A tyrosine in a loop just beyond a helix stood out at this site, surrounded by framework side chains of the starting nanobody (VHH). It belonged to the target, a Cro/CI family transcriptional regulator from Betaproteobacteria. Binding was never measured; every structure and outcome here was computed by a predictive model.

Target sequence: MVRSHLVELMRRHYLKATELARLANVNRSTVAALTRDRATRVDLSALERICTVLGCGLGDLLEIVPDEPRQNDNPPTARAT

Starting nanobody: QVKLQQSGGGLVQPGGSLRLSCAASESISNFNAVGWYRQAPGNQRELVATIFNRRYIFYADSVKGRFTISRDNAKNTVYLQMNNLEPGDTAVYYCNLDKTPSIRDGEGYWGQGTQVTVSS

The predicted pose of the binder on its target:
Amino acid sequence: MVRSHLVELMRRHYLKATELARLANVNRSTVAALTRDRATRVDLSALERICTVLGCGLGDLLEIVPDEPRQNDNPPTARAT
Amino acid sequence: QVKLQQSGGGLVQPGGSLRLSCAASESISNFNAVGWYRQAPGNQRELVATIFNRRYIFYADSVKGRFTISRDNAKNTVYLQMNNLEPGDTAVYYCNLDKTPSIRDGEGYWGQGTQVTVSS
């Protein structure tokens, strides 16, 4: 799966989602989708603008990680909530 | 190991002006983000102004049109010109220099802070 690190990058700079959207000239919904685990479609020009503003590469923003984002304890078990 | 030395600040009346300086011990062109943050008592630190990727300038809405961030690469110094100061601008101001995320280990550096007080 593809994981977004945009939340960490925004937190690093104390940058709110609305502020990043304005700075990169992208829709707020695009930024919101990238702060979630499950963004499935993103406009490539929006990705380019975000990375250009932040001075990062696309691989700094997006990472391919193993599927099945479970807890990596031993066997999968019910968690108390 | 980057050292930041802030100067400027102080007490000013509403409508007044101040200029903050932040001198770095290495070239500021080595940093992807150079900027200013502030924290008033009882509040969280907030972003005031930052130059991202050497050219994209951000201002918080509360300071846009009144504050100007700039830098002097020859002096390795970042500035914040603050005009038309209001009592709501009272805070400790911090400069911050941050390297790109490809240097993953959180290479952000903070100045010591300078008090700005705007009294009516």
């Amino acid at each position: 799966m593809v994981r977004s690190h945009l939340v960490e990058l925004m937190r690093r700079h104390y940058l709110k989602a609305t502020e990043l959207a304005r700075l990169a000239n992208v829709n707020r919904s695009t930024v919101a989708a990238l702060t979630r685990d499950r963004a499935t479609r993103v406009d490539l020009s929006a990705l380019e603008r975000i990375c250009t503003v932040l001075g990062c590469g696309l691989g700094d923003l997006l990472e391919i990680v193993p599927d099945e984002p479970r807890q990596n304890d031993n066997p999968p078990t019910a968690r108390a909530t | 190991q980057v050292k930041l030395q802030q100067s400027g600040g102080g007490l000013v009346q509403p409508g007044g002006s101040l200029r903050l300086s932040c001198a770095a011990s290495e070239s500021i062109s080595n940093f992807n983000a150079v900027g200013w943050y502030r924290q008033a008592p009882g509040n969280q630190r907030e972003l005031v102004a930052t130059i991202f990727n050497r050219r994209y300038i951000f201002y918080a809405d509360s300071v846009k049109g009144r504050f100007t961030i700039s830098r002097d690469n020859a002096k390795n110094t970042v500035y914040l010109q603050m005009n038309n100061l209001e009592p709501g601008d009272t805070a400790v101001y911090y400069c911050n220099l941050d390297k790109t995320p490809s240097i993953r280990d959180g290479e952000g550096y903070w100045g010591q802070g300078t008090q700005v007080t705007v009294s009516s």

Numbering ran sequentially along each chain. That tyrosine, target Tyr14, lay against binder Tyr37, Arg45 and Trp110. The binder's CDR2 covered a largely hydrophobic patch formed by target Leu15, Leu23 and Val53, while CDR3 reached target Arg12, His13 and Cys56.

## Round 1: F58V

F58V, in CDR2, was predicted to improve binding and became the running best. The phenylalanine had rested against target Glu19 and Leu23, whereas valine met Leu15 and Glu19. Binder Leu47 gained contact with target Tyr14, although binder Asp61 came near the like-charged target Glu19. A smaller side chain may have let the surfaces settle closer.

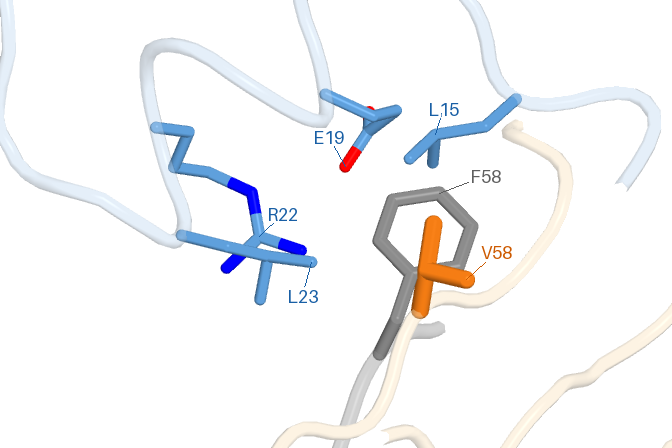
F58V, with the old side chain in gray, the new one in orange, and target Leu15, Glu19, Arg22 and Leu23 in blue. Only one of the repeated predictions is pictured each time, with dashes for its possible hydrogen bonds; a bond that most other predictions lack is treated as absent in the text.

## Round 2: Y59D and R104H

Together, Y59D in CDR2 and R104H in CDR3 were predicted to be advantageous, and both were kept. Tyr59 had only grazed target Glu19, and aspartate grazed both Glu19 and Arg22. At binder position 104, a salt bridge to target Glu63 became a hydrogen bond. The close approach of binder Asp61 to target Glu19 disappeared, possibly easing repulsion, but neither mutation could be credited alone.

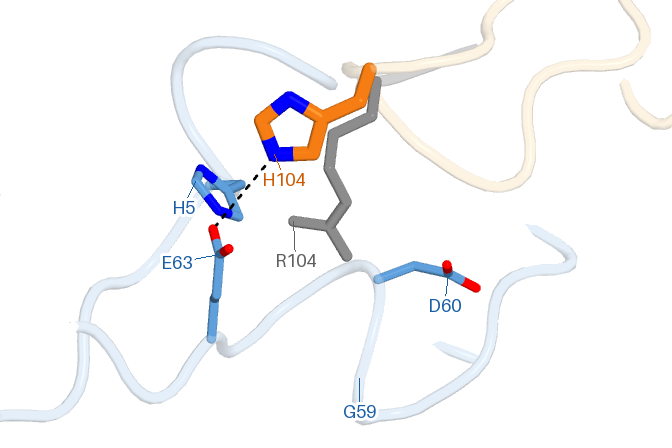
R104H beside target His5, Gly59, Asp60 and Glu63.

## Round 3: F52G

The CDR2 mutation F52G was predicted to be severely damaging and was discarded. Phe52 had nestled against target His13, Leu15 and Leu54; with glycine, the nanobody could not be placed reliably. Removing the ring probably emptied a hydrophobic part of the interface and may also have loosened the loop.

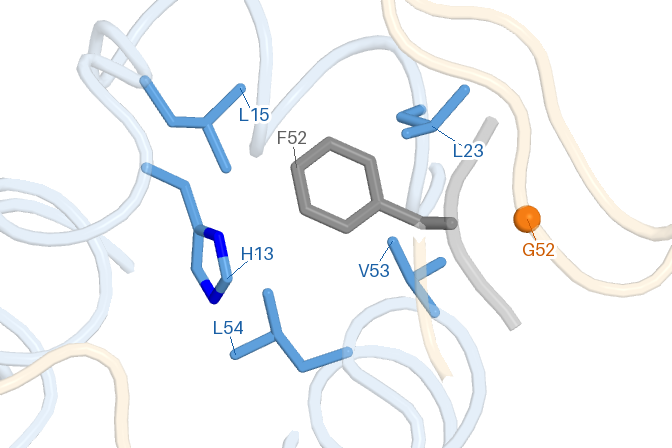
F52G laid onto the earlier design's pose, with target His13, Leu15, Leu23, Val53 and Leu54.

## Round 4: A33F

A33F, in CDR1, was predicted to impair binding greatly, so alanine stayed. It had only brushed target His13, while phenylalanine pressed against His13 and Leu54. The added contact did not explain the loss, though the ring may have crowded binder Phe52, which used the same target residues.

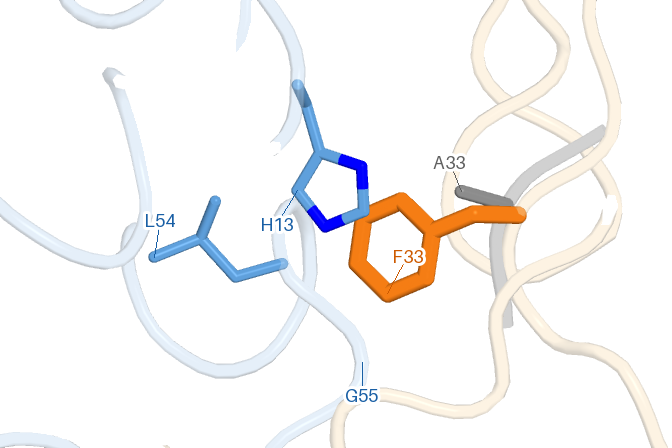
A33F near target His13, Leu54 and Gly55.

## Round 5: G108S

Predicted to be helpful, G108S in CDR3 joined the running best. Glycine and serine both made only glancing contact with target Arg12, leaving the gain unexplained by contacts. Serine allows less backbone freedom and might have steadied the loop.

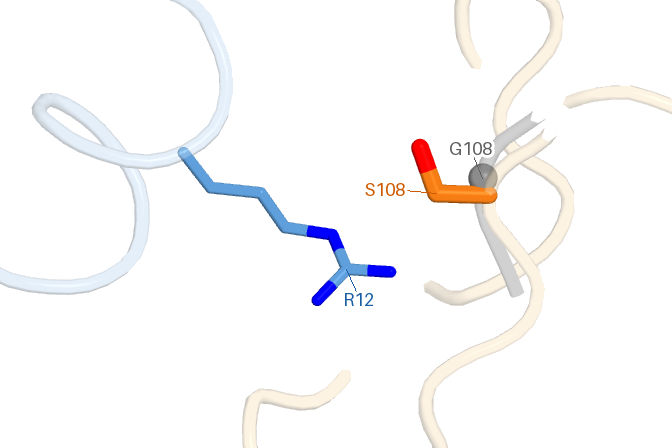
G108S next to target Arg12.

## Round 6: D98H

D98H, in CDR3, was predicted to be tolerated, with no clear change, and was not kept. Asp98 had formed a salt bridge with target Arg12 and leaned on His13. Histidine touched both and hydrogen-bonded to Arg12. The backbone of binder Ser102 also gained a hydrogen bond to that arginine, while binder Ile103 lost contact with target Glu8. These exchanges apparently balanced out.

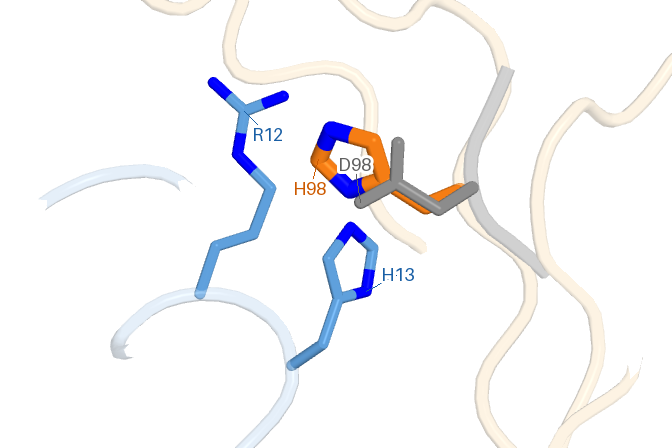
D98H with target Arg12 and His13.

## Round 7: Y56L

The prediction for Y56L, in CDR2, was strongly harmful, and the running best stood. Tyrosine had lain across target Leu23, Thr52 and Val53, but leucine scarcely reached Leu23 and Val53. Binder Asn53 lost its hydrogen bond to the target Thr52 backbone, and binder Ile103 left target Glu8 and Leu9, although binder Phe52 gained contact with target Val53. A shorter, branched side chain seemed a poor substitute for the flat ring.

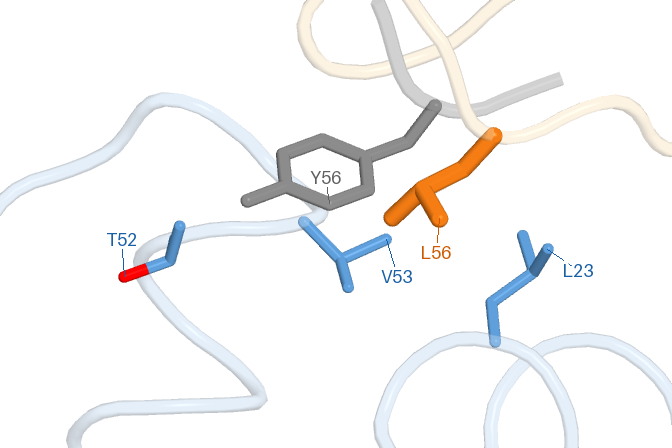
Y56L beside target Leu23, Thr52 and Val53.

## Round 8: D98N

D98N was predicted to impair binding and was dropped. Asparagine preserved the contact with target His13 but lost the salt bridge to Arg12. New contact between binder Phe52 and target Leu23, and a hydrogen bond from the binder Ser102 backbone to target Arg12, did not compensate. Since histidine had been tolerated, position 98 seemed to need direct engagement of the arginine, though not necessarily a negative charge.

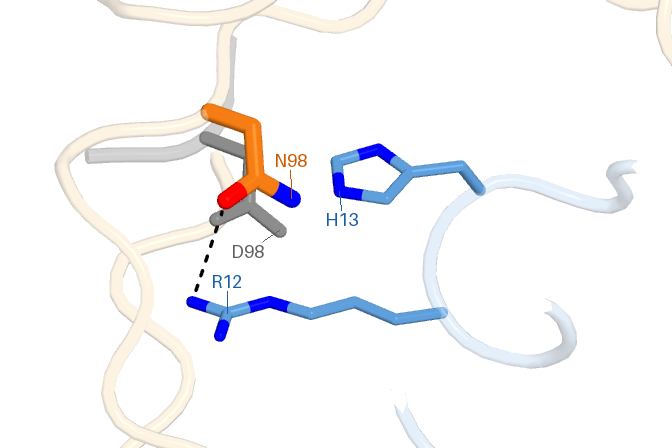
D98N with target Arg12 and His13.

## Round 9: S108N

In CDR3, S108N was predicted to be harmless but no better, and serine remained. Asparagine rested against target Arg12, which serine had only skimmed. The fuller contact brought no evident benefit.

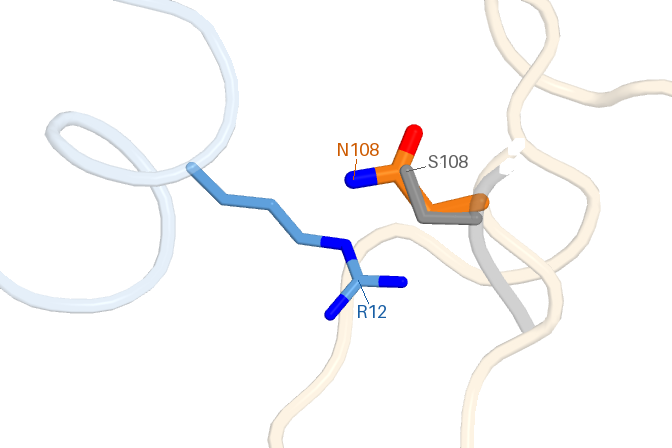
S108N next to target Arg12.

## Round 10: S102N

Predicted binding was essentially unchanged by S102N, which was not carried forward. At this CDR3 position, a faint contact with target Asp60 became a hydrogen bond. Such a bond may do little more than replace those both groups would make with water.

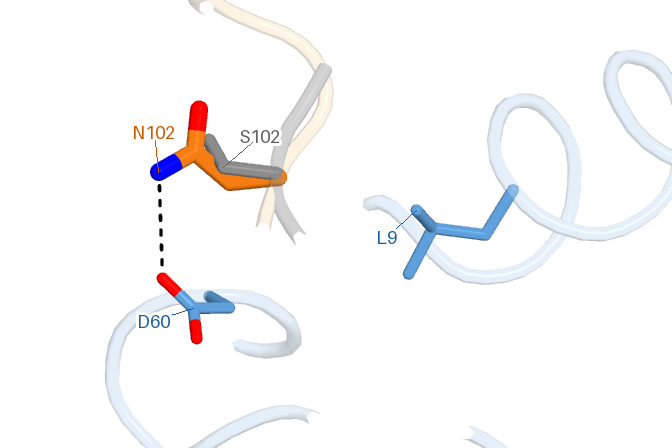
S102N near target Leu9 and Asp60.

## Round 11: Y56R

Y56R was predicted to be highly damaging and was rejected. Tyrosine had covered target Leu23, Thr52 and Val53, whereas the arginine variant gave no trustworthy arrangement of the complex. A flexible, charged side chain was probably ill suited to this mostly nonpolar surface.

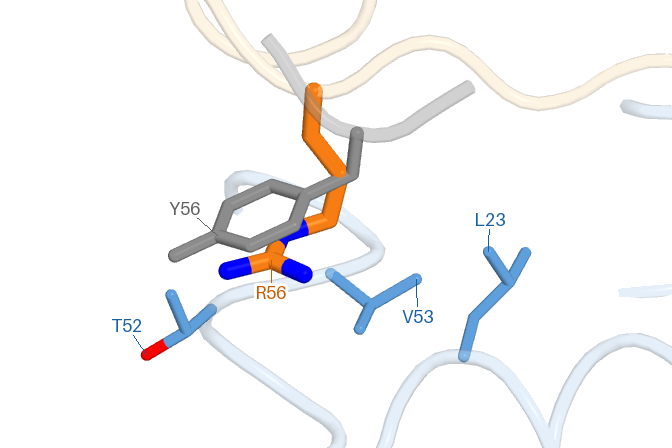
Y56R with target Leu23, Thr52 and Val53.

## Round 12: V58A

V58A was predicted to be advantageous and entered the running best. Valine had sat against target Leu15, Glu19 and Leu23; alanine only brushed these and Arg22. Its neighbors gained backbone hydrogen bonds, binder Ile57 to target Arg22 and binder Asp59 to target Glu19. Less bulk probably let the CDR2 backbone approach the target helix. That apparently outweighed bringing the Asp59 charge near Glu19 and losing the contact between binder Pro101 and target Cys56.

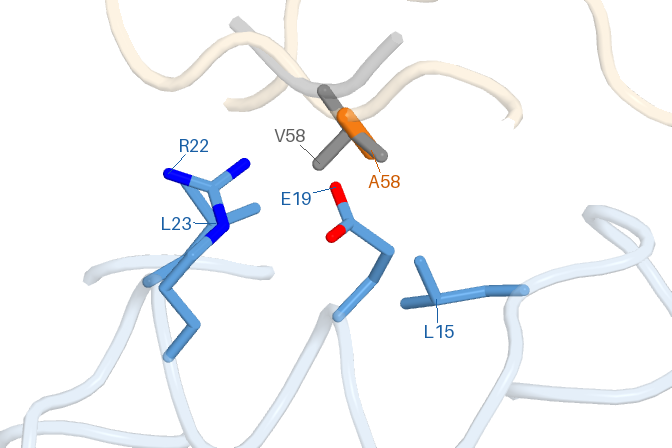
V58A among target Leu15, Glu19, Arg22 and Leu23.

## Round 13: Y56L

Now alongside Ala58, Y56L was predicted to impair binding severely and was again discarded. Of tyrosine's contacts with target Leu23, Thr52 and Val53, leucine retained only Val53. The hydrogen bonds from binder Asn53 to target Thr52 and from binder Asp59 to target Glu19 also vanished, suggesting that the ring helped seat the surrounding loop.

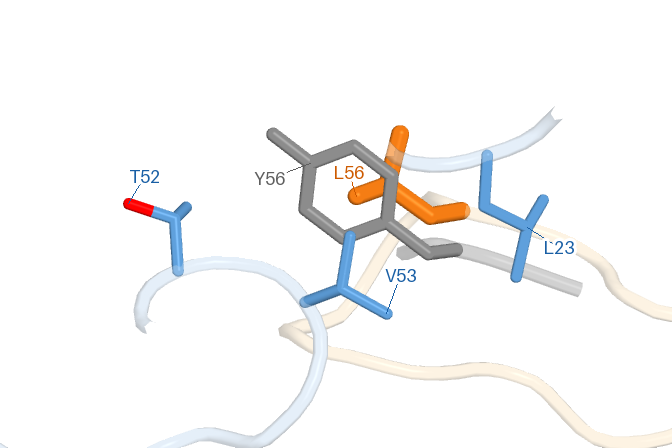
Y56L with target Leu23, Thr52 and Val53.

## Round 14: A58F and S108G

A58F and S108G, both returns to starting residues, were jointly predicted to be very harmful, and neither was kept. Phe58 lay against target Glu19 and Leu23, which alanine had only grazed, while position 108 still skimmed target Arg12. Binder Ile57 and Asp59 lost their backbone hydrogen bonds, and binder Tyr56 lost target Leu23. Gains elsewhere did not make up for this: binder Asp61 formed a salt bridge with target Arg22, and binder Phe52 and Pro101 met target Leu23 and Cys56, respectively. Bulk at 58 plausibly displaced the backbone, but the two effects were not separated.

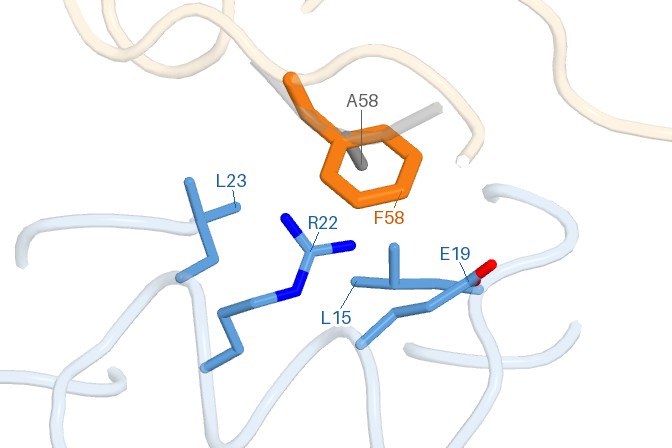
A58F among target Leu15, Glu19, Arg22 and Leu23.

## Round 15: D59Y and D105N

The pair D59Y and D105N was predicted to be tolerated, without gain, leaving the running best unchanged. Tyr59 hardly reached target Glu19, giving up aspartate's backbone hydrogen bond but also its like-charge pairing, effects that may have canceled. Position 105, in CDR3, had no consistent target contact in either form.

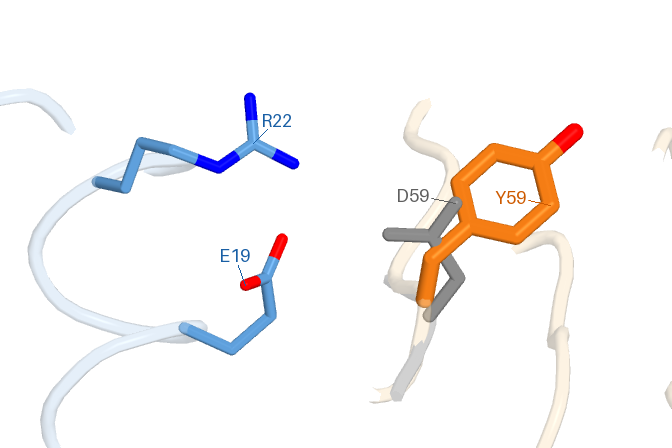
D59Y near target Glu19 and Arg22.

## Round 16: Y56F

Y56F was predicted to be harmless, about level with the running best, and tyrosine was retained. Phenylalanine covered target Leu23, Thr52 and Val53 just as tyrosine had. Set against leucine and arginine, this suggested that the aromatic ring mattered and the hydroxyl was dispensable.

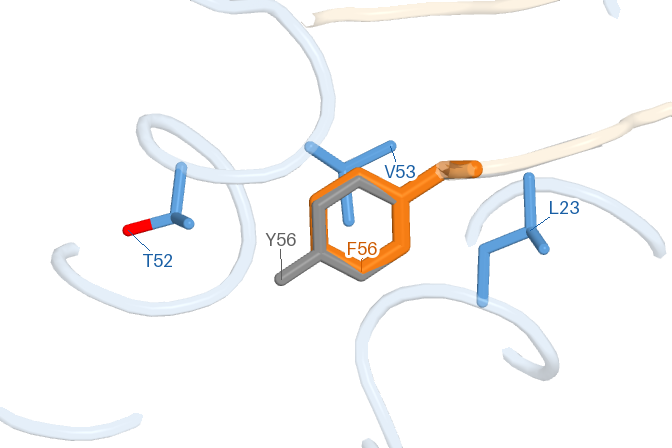
Y56F beside target Leu23, Thr52 and Val53.

## The final design

The overall best came from round 12. It carried F58A, Y59D, R104H and G108S relative to the start and was predicted to bind far better, with a confidently modelled interface.

Final nanobody: QVKLQQSGGGLVQPGGSLRLSCAASESISNFNAVGWYRQAPGNQRELVATIFNRRYIADADSVKGRFTISRDNAKNTVYLQMNNLEPGDTAVYYCNLDKTPSIHDGESYWGQGTQVTVSS

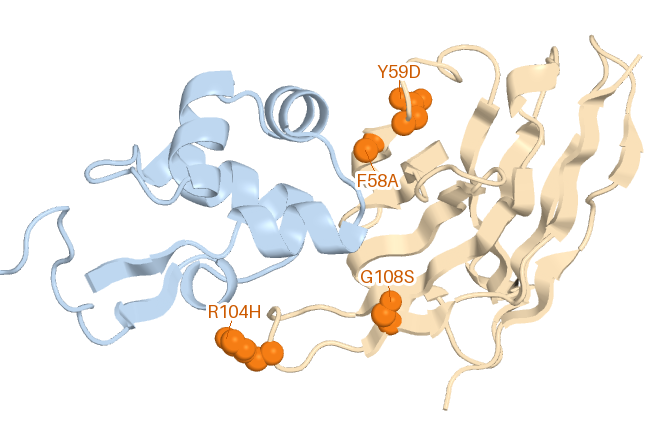
The final complex, with the target in pale blue, the binder in pale orange and side chains differing from the start as orange spheres.

## What the predictions favored

The predictions favored aromatic rings at binder positions 52 and 56: phenylalanine over target His13, Leu15, Val53 and Leu54, and tyrosine or phenylalanine over target Leu23, Thr52 and Val53. Nearby position 58 did best as alanine, with the adjacent backbone bonded to target Glu19 and Arg22. Binder position 98 called for a side chain that bonded to target Arg12, either aspartate or histidine, and position 108 suited serine or asparagine.

Binder Tyr37, Arg45, Leu47 and Trp110 surrounded target Tyr14, binder Asn32 and Asn53 bonded to the target backbone, and binder Ile103 lay against target His5, Glu8 and Leu9, but none of these was varied.

The changes to avoid, according to the predictions, were glycine at 52, leucine or arginine at 56, asparagine at 98, and a bulky ring at 33 or 58.